The target is a tRNA-specific adenosine deaminase from Moraxellaceae.

Target sequence: MNSPLSFSALDTSFMQIALACAKYGAKLGEVPVGAVLVYQNNIIATGYNQPILSKNATSHAEMVAIWHACQHFNNYRLPQGCELFVTLEPCTMCLGAMIHARVSRLVFATAEPRAGMLISQQNFATKNFYNHTLQVEHGLLANNSRELLQDFFRQKRLTQKENRQQKAKS

Starting nanobody, numbered sequentially along its chain: EVQLVESGGGLVQPGRSLTLSCAASGFTIDDYIMGWYRQAPGKQRELVAAILRDATVYADSVKGRFTISRDNAKNSIYLQMNSLRPEDTALYYCAALDRLGVFSSYWGQGTQVTVSS

Structure prediction before any mutation:
């Protein structure tokens, strides 16, 4: 079910790059979320989740990608037609950032049932509170993203179990 | 001067293998997202495989048949293409994308791969 009829080969390529960013973050110990910001079919900026490394709780993949893209355009708003590809359903903070930066289209891979604000919780993007309309699509490479997250948390649990066992033996 | 130079393309029969190479000069590939793209006539360019350090991703159409790798000492990436099919026929490009928050992208000239009886 990861070949939706509405997604182009370019869309799939962009989400694959977001997954590469997520995988890289996982190797550094971050929860694996990746983001790619695109304008006129060109990658403008990428991001991976990095709150631990940056010592900044707001450094989600989307926030990093938006920040770098705005620096690229030398503006706090993005030009009309910017698209953001994210491996995980965005939370309230990141959705707000997309609206303020005027992201035109969001594609996300897998749902975030605890904190997702588009399909898992109330759909915040349709409220039109911020005088901006964001097109939202989802499901592109959803299984790949979900498996990456599941593998990360499985490995984290195994490491924590091993650490407790070693500490008990000393 | 920045360059990406692809090599290893050619005419090959279905079911055979090829290895593509891409040598980079003028920059180091260490922190770039390195990728192989392909474009068949009349089609959009598509990602075949990408590598960021040791993290790899593949297009579904090539997964299990193609392997991307890197050699930092040679400043190069490779694409091992096994079990080639006629639909793999395309111009293959090496790309270096976004240095993790630096707006740089470089593209090679491309190397032709033709899979035909």
């Amino acid at each position: 079910m990861n070949s939706p009829l509405s997604f182009s080969a370019l869309d799939t390529s962009f989400m694959q790059i977001a997954l590469a960013c997520a995988k890289y973050g996982a190797k550094l110990g971050e929860v694996p979320v990746g983001a790619v910001l695109v304008y006129q079919n060109n990658i403008i900026a990428t991001g991976y989740n990095q709150p631990i490394l940056s010592k900044n709780a707001t450094s989600h993949a989307e926030m990093v990608a938006i920040w770098h893209a705005c620096q690229h355009f030398n503006n706090y708003r993005l030009p009309q037609g910017c698209e953001l590809f994210v491996t995980l359903e965005p939370c309230t903070m990141c959705l707000g950032a997309m609206i303020h930066a005027r992201v035109s289209r969001l594609v996300f891979a897998t749902a975030e049932p605890r904190a997702g604000m588009l399909i898992s919780q109330q759909n915040f993007a349709t409220k039109n509170f911020y005088n901006h309309t964001l097109q939202v699509e989802h499901g592109l490479l959803a299984n790949n993203s979900r498996e990456l997250l599941q593998d990360f948390f499985r490995q984290k649990r195994l490491t924590q179990k091993e650490n407790r066992q070693q500490k008990a033996k000393s | 001067e920045v360059q990406l130079v692809e090599s290893g393309g050619g005419l090959v029969q279905p079911g055979r293998s090829l290895t593509l190479s891409c040598a980079a000069s003028g920059f180091t590939i260490d922190d770039y997202i390195m990728g192989w793209y392909r474009q068949a006539p009349g089609k959009q360019r598509e990602l075949v495989a990408a590598i960021l350090r040791d993290a790899t991703v593949y297009a579904d159409s090539v997964k299990g048949r193609f392997t991307i790798s890197r050699d930092n000492a040679k400043n190069s990436i490779y694409l091992q293409m096994n079990s080639l099919r006629p639909e793999d026929t395309a111009l293959y490009y090496c790309a270096a994308l976004d240095r993790l928050g630096v707006f740089s992208s470089y593209w090679g000239q491309g190397t032709q791969v033709t899979v035909s009886s």

All structures and binding effects here are model predictions, so experiments might show something different.

## T56A+L100V

Is T56A+L100V a gain, a loss or neutral for binding, compared with the starting nanobody?

Result: A predicted loss.

In CDR2, the backbone of Thr56 hydrogen-bonds to target Lys23, whereas Ala56 keeps no stable contact. In CDR3, Leu100 rests against target Tyr24, but the shorter Val100 only grazes target Thr46 and His68. Framework Gln44 also loses target Leu10. Either replacement could be responsible, and the starting nanobody remains the current lead.

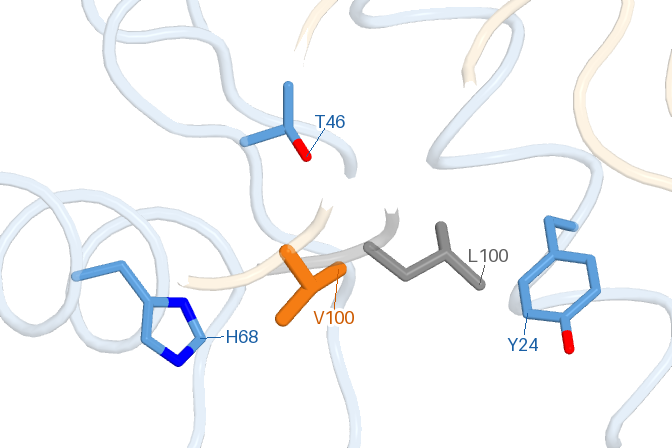
L100V, with the old side chain in gray, the new one in orange and target Tyr24, Thr46 and His68 in blue. In every panel, a dashed line is a polar contact in that particular model; only those that persist from model to model count as bonds in the text.

## A50R+V57N

What does A50R+V57N do to the strength of the complex?

Result: It is predicted to weaken it greatly.

Both positions lie in CDR2, where Ala50 brushes target Ile17 and Val57 sits against the target helix at Gln16, Ala20 and Lys23. The variant cannot be placed reliably, so its contacts are unknown. Arginine may be too bulky for the space, and asparagine may be a poor substitute for a nonpolar contact.

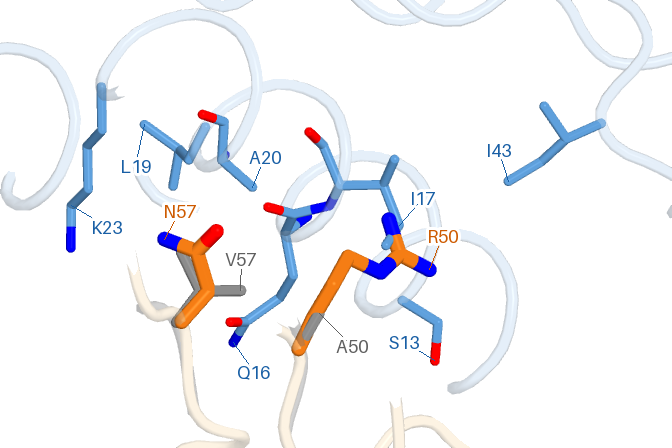
A50R+V57N laid onto the earlier pose, near target Gln16, Ile17, Ala20 and Lys23.

## A55Y+D98T

Is A55Y+D98T tolerated without loss of affinity?

Result: No, predicted affinity falls sharply.

Ala55 in CDR2 touches target Lys23, while Asp98 in CDR3 hydrogen-bonds to Thr46 on a target strand. No dependable binding arrangement emerges for the variant. Tyrosine might crowd the helix, or threonine might fail to reproduce the bonding of aspartate.

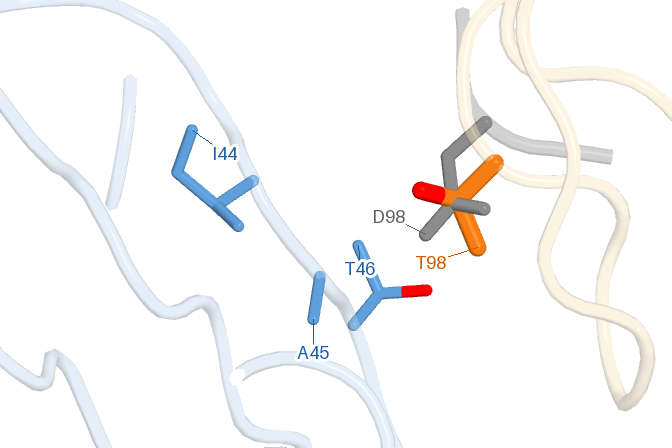
D98T with target Ile44, Ala45 and Thr46.

## L52S+A55Y

How would you label L52S+A55Y for binding: gain, loss or neutral?

Result: A large predicted loss.

In the current lead, CDR2 residues Leu52 and Ala55 lie against target Tyr24 and Lys23, respectively. The variant's position on the target is uncertain. Serine gives up the hydrophobic surface that suits an aromatic neighbor. A55Y has now appeared in two poor variants, which casts suspicion on it without isolating its effect.

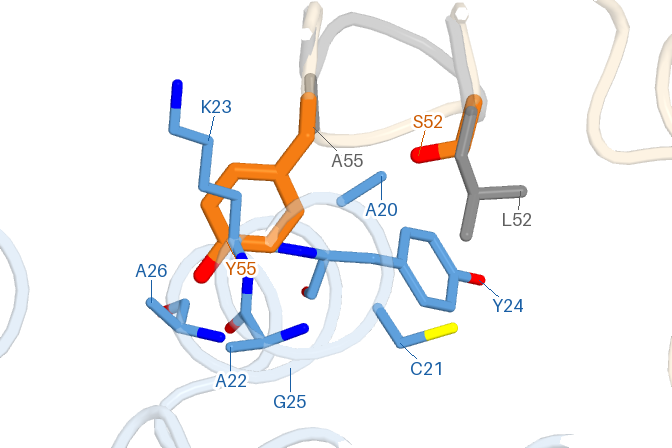
L52S+A55Y laid onto the earlier pose, near target Ala20, Lys23 and Tyr24.

## A59Q+G101R

How does A59Q+G101R affect the strength of the complex?

Result: It strengthens the modelled complex greatly.

CDR2 position 59 only skims target Gln16, as either alanine or glutamine. In CDR3, Gly101 brushes target His68, and Arg101 finds no lasting partner. Elsewhere, binder Ala55 gains contact with target Tyr24, while binder Asp98 loses its hydrogen bond to the backbone of target Thr46. These contacts do not explain so large a gain. Both replacements pass into the current lead.

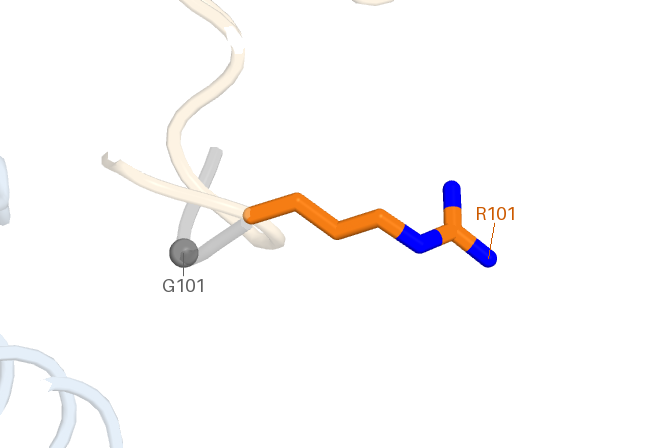
G101R with the old binder laid onto the new pose and no target residue close enough to draw.

## L52H+Q59N

Can the current lead take L52H+Q59N without losing affinity?

Result: No, much of the predicted affinity is lost.

In CDR2, Leu52 leans on target Tyr24, and Gln59 scarcely reaches target Gln16. The variant has no trustworthy pose to compare. Both variants with a more polar residue at position 52 fare badly, suggesting that target Tyr24 prefers a hydrophobic partner there, though each carries a second replacement.

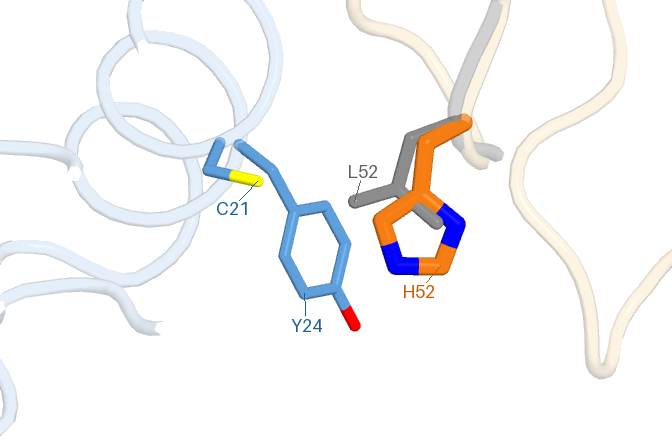
L52H laid onto the earlier pose, with target Cys21 and Tyr24.

## D54S+F103Y

Does D54S+F103Y count as a gain, a loss or neutral for binding?

Result: A large computed loss.

Asp54 in CDR2 lies against target Lys27, where its negative charge may help, and Ser54 loses that contact. In CDR3, Phe103 by now only grazes target Ile44 and His72. Tyr103 meets target His68 and hydrogen-bonds to His72, but the nanobody sits in a different pose. A new hydrogen bond need not mean a better interface overall.

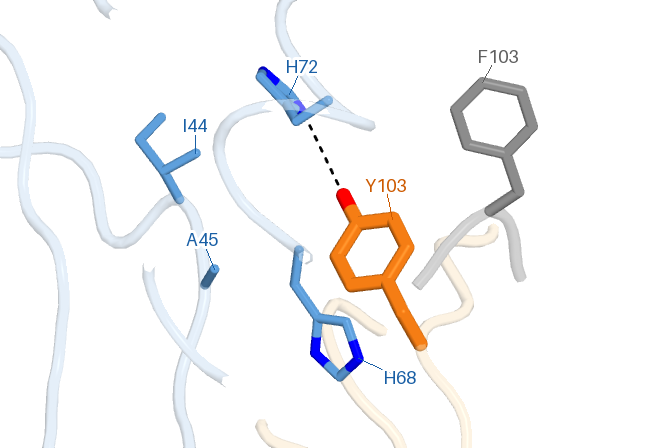
F103Y with target Ile44, Ala45, His68 and His72, the old binder laid onto the new pose.

## I33L+F103I

What happens to the strength of the complex with I33L+F103I?

Result: It is predicted to drop steeply.

CDR1 position 33 contacts target Ile17 as either isoleucine or leucine. In CDR3, the light touch of Phe103 on target Ile44 and His72 gives way to Ile103 against target His68 and Gln71, and the pose changes. Both replacements remain hydrophobic, so shape may be what matters at one or both positions.

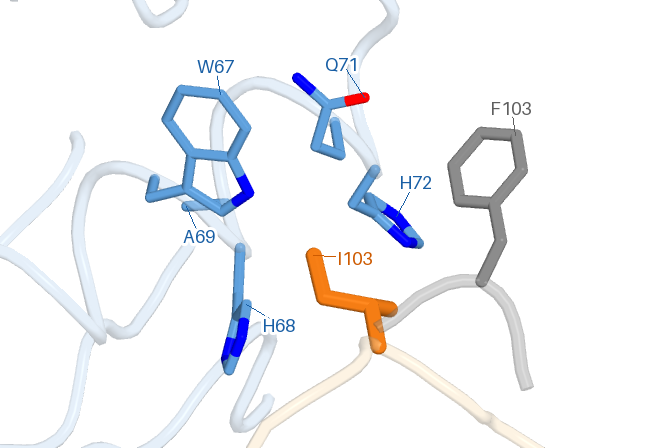
F103I near target His68, Gln71 and His72, the old binder laid onto the new pose.

## R53G+S105N

Is R53G+S105N tolerated with affinity intact?

Result: Yes, and predicted affinity even improves.

Arg53 in CDR2 rests on target Tyr24, which Gly53 hardly reaches. In CDR3, Ser105 has no stable partner, while Asn105 brushes target Asn42 and Ile43. Binder Arg99 also gains a hydrogen bond to target Tyr24, so removing one arginine may open the tyrosine to another. Both replacements join the current lead, their separate shares unknown.

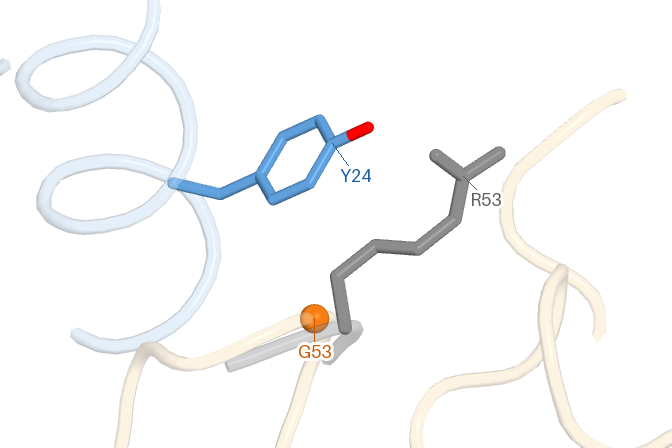
R53G with target Tyr24.

## V57T+V102N

Which label fits V57T+V102N for binding: gain, loss or neutral?

Result: Neutral, with predicted binding about the same.

Val57 in CDR2 covers target Gln16, Leu19, Ala20 and Lys23. The similarly shaped Thr57 keeps Gln16 and Ala20 and adds a hydrogen bond to Gln16. In CDR3, Val102 touches target Gln71 and His72, whereas Asn102 holds neither. The new bond may offset the lost packing. Neither replacement is carried forward.

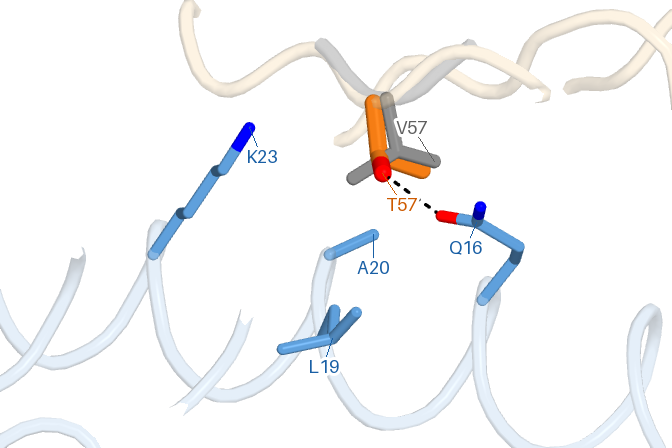
V57T with target Gln16, Leu19, Ala20 and Lys23.

## R99F+F103G

What does R99F+F103G do to the strength of the complex?

Result: It weakens the modelled complex severely.

Both replacements are in CDR3. Phe99 keeps the contact of Arg99 with target Tyr24 and adds target Thr46 and Tyr48, but its ring cannot supply the hydrogen bond to Tyr24. Gly103 loses the faint contacts of Phe103 with target Ile44, Ala45 and His72. The pose changes, as in every variant replacing Phe103, so that residue may help shape the loop.

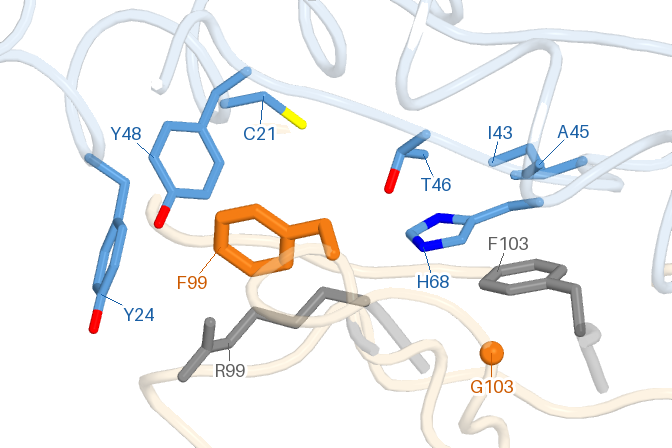
R99F+F103G near target Tyr24, Ala45, Thr46 and Tyr48.

## L100R+R101G

Does the nanobody tolerate L100R+R101G without loss of affinity?

Result: Yes, and computed affinity rises.

In CDR3, Leu100 only skims target His68, whereas the longer Arg100 settles against it. Arg101 has no lasting contact, but the backbone of the restored Gly101 hydrogen-bonds to the backbone of target Ile44 and to target His72. Binder Arg99 leaves target Tyr24 and bonds backbone to backbone with target Thr46.

Glycine's flexibility may let the loop lie along the target strand. Yet the starting nanobody has Gly101 without these bonds, so glycine alone seems insufficient. The pair enters the current lead.

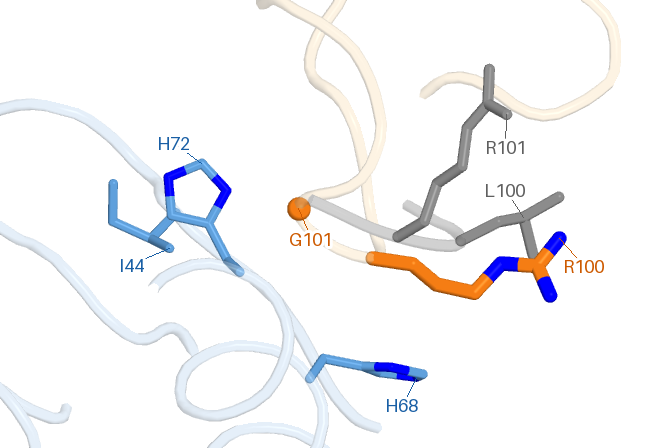
L100R+R101G with target Ile44, His68 and His72, the old binder laid onto the new pose.

## A55F+R99T

Is A55F+R99T a gain, a loss or neutral for binding?

Result: A heavy predicted loss.

Ala55 in CDR2 fits against target Lys23, Tyr24 and Lys27, while the larger Phe55 retains only Lys23. In CDR3, Thr99 touches target Tyr48 but lacks the backbone bonding of Arg99 to target Thr46. The pose shifts: binder Leu97 and Asp98 gain contacts with target Ile43 and Thr46, while framework Gln44 and Leu47 lose hydrogen bonds to target Ala9 and Ser13. Crowding at position 55 would fit both this and the A55Y variants, though R99T may contribute.

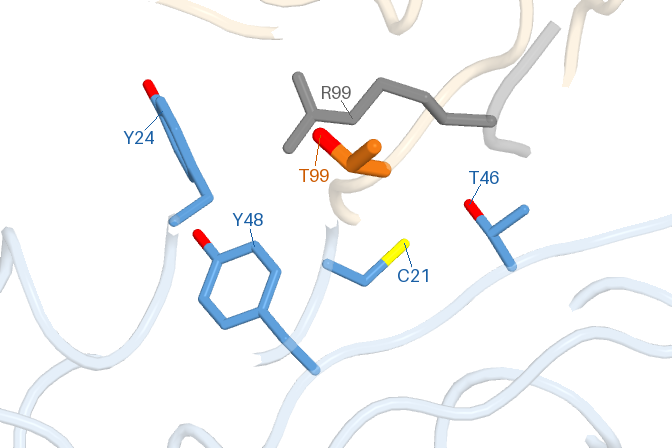
R99T with target Cys21, Tyr24, Thr46 and Tyr48.

## R100L+N105A

How does R100L+N105A change the strength of the complex?

Result: It is expected to weaken it greatly.

In CDR3, Arg100 lies against target His68, while Leu100 merely brushes it and target Thr46. Asn105 now hydrogen-bonds to the backbone of target Ile43, which the methyl group of alanine cannot do. Binder Arg99 also loses its backbone pairing with target Thr46, and binder Gly101 its bonds to target Ile44 and His72. Arg100, Asn105 or both probably hold the loop against the strand.

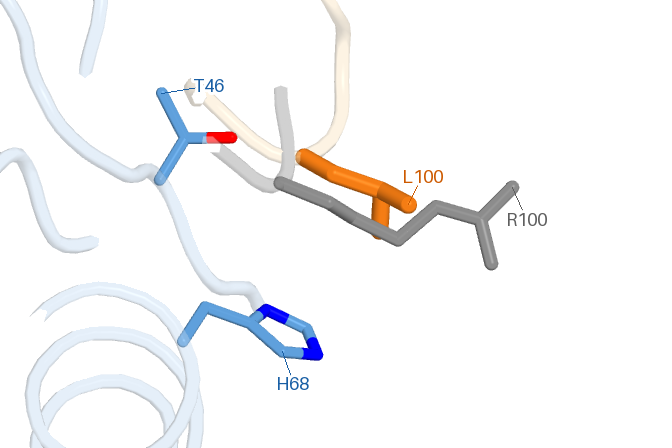
R100L with target Thr46 and His68.

## I33L+V57Y

Is I33L+V57Y tolerated without loss of affinity?

Result: No, predicted affinity is far lower.

Leu33 in CDR1 keeps target Ile17 and adds target Ile43 and Thr46. In CDR2, Val57 sits on target Gln16, Leu19, Ala20 and Lys23. Tyr57, in a different pose, instead meets target Leu10, Ser13 and Phe14 and hydrogen-bonds to the backbone of target Asn41. The ring may be too large for valine's site, although I33L also appears in an earlier poor variant.

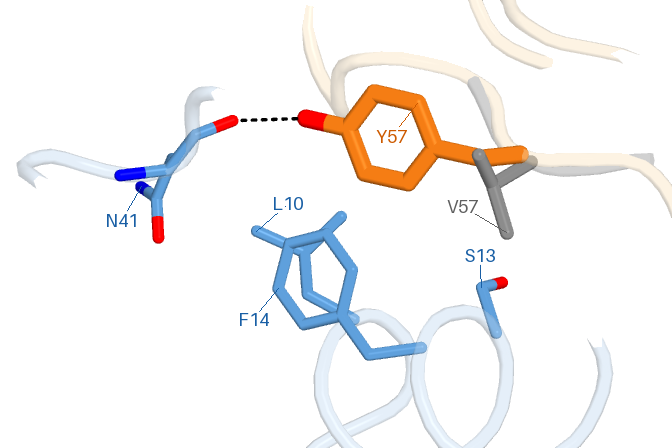
V57Y with target Leu10, Ser13, Phe14 and Asn41, the old binder laid onto the new pose.

## What the target wants

The best design is the L100R+R101G variant, predicted to bind far better than the starting nanobody. Its net change is R53G+A59Q+L100R+S105N, since position 101 returns to glycine.

Final sequence: EVQLVESGGGLVQPGRSLTLSCAASGFTIDDYIMGWYRQAPGKQRELVAAILGDATVYQDSVKGRFTISRDNAKNSIYLQMNSLRPEDTALYYCAALDRRGVFSNYWGQGTQVTVSS

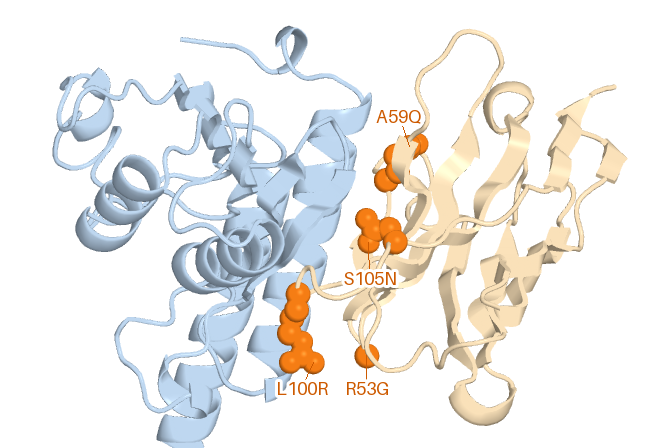
The whole final complex, with the target in pale blue, the binder in pale orange and side chains that differ from the start as orange spheres.

Along the target's helical face from Ala9 to Lys27, the predictions favor small or medium nonpolar side chains. Binder Ile33, Leu47 and Leu97 gather at target Ile17, binder Leu52 and Ala55 meet target Tyr24, and binder Val57 covers target Ala20, where threonine also appears acceptable. Binder Asp54 lies against target Lys27. Hydrogen bonds come from binder Gln44 and the backbones of Leu47, Thr56 and Tyr58.

At the target strand from Ile43 to Thr46, they favor a CDR3 that bonds to the backbone, through the main chain of Arg99 and a flexible Gly101 and the polar side chain of Asn105. The long Arg100 lies alongside, against target His68.

The predictions disfavor variants with aromatic rings at binder positions 55 or 57, more polar residues at 52, leucine at 33, or replacements of Arg99 or Phe103, as well as giving up Arg100 and Asn105 together. Because every variant carries a pair of replacements, each preference for a single position remains an inference.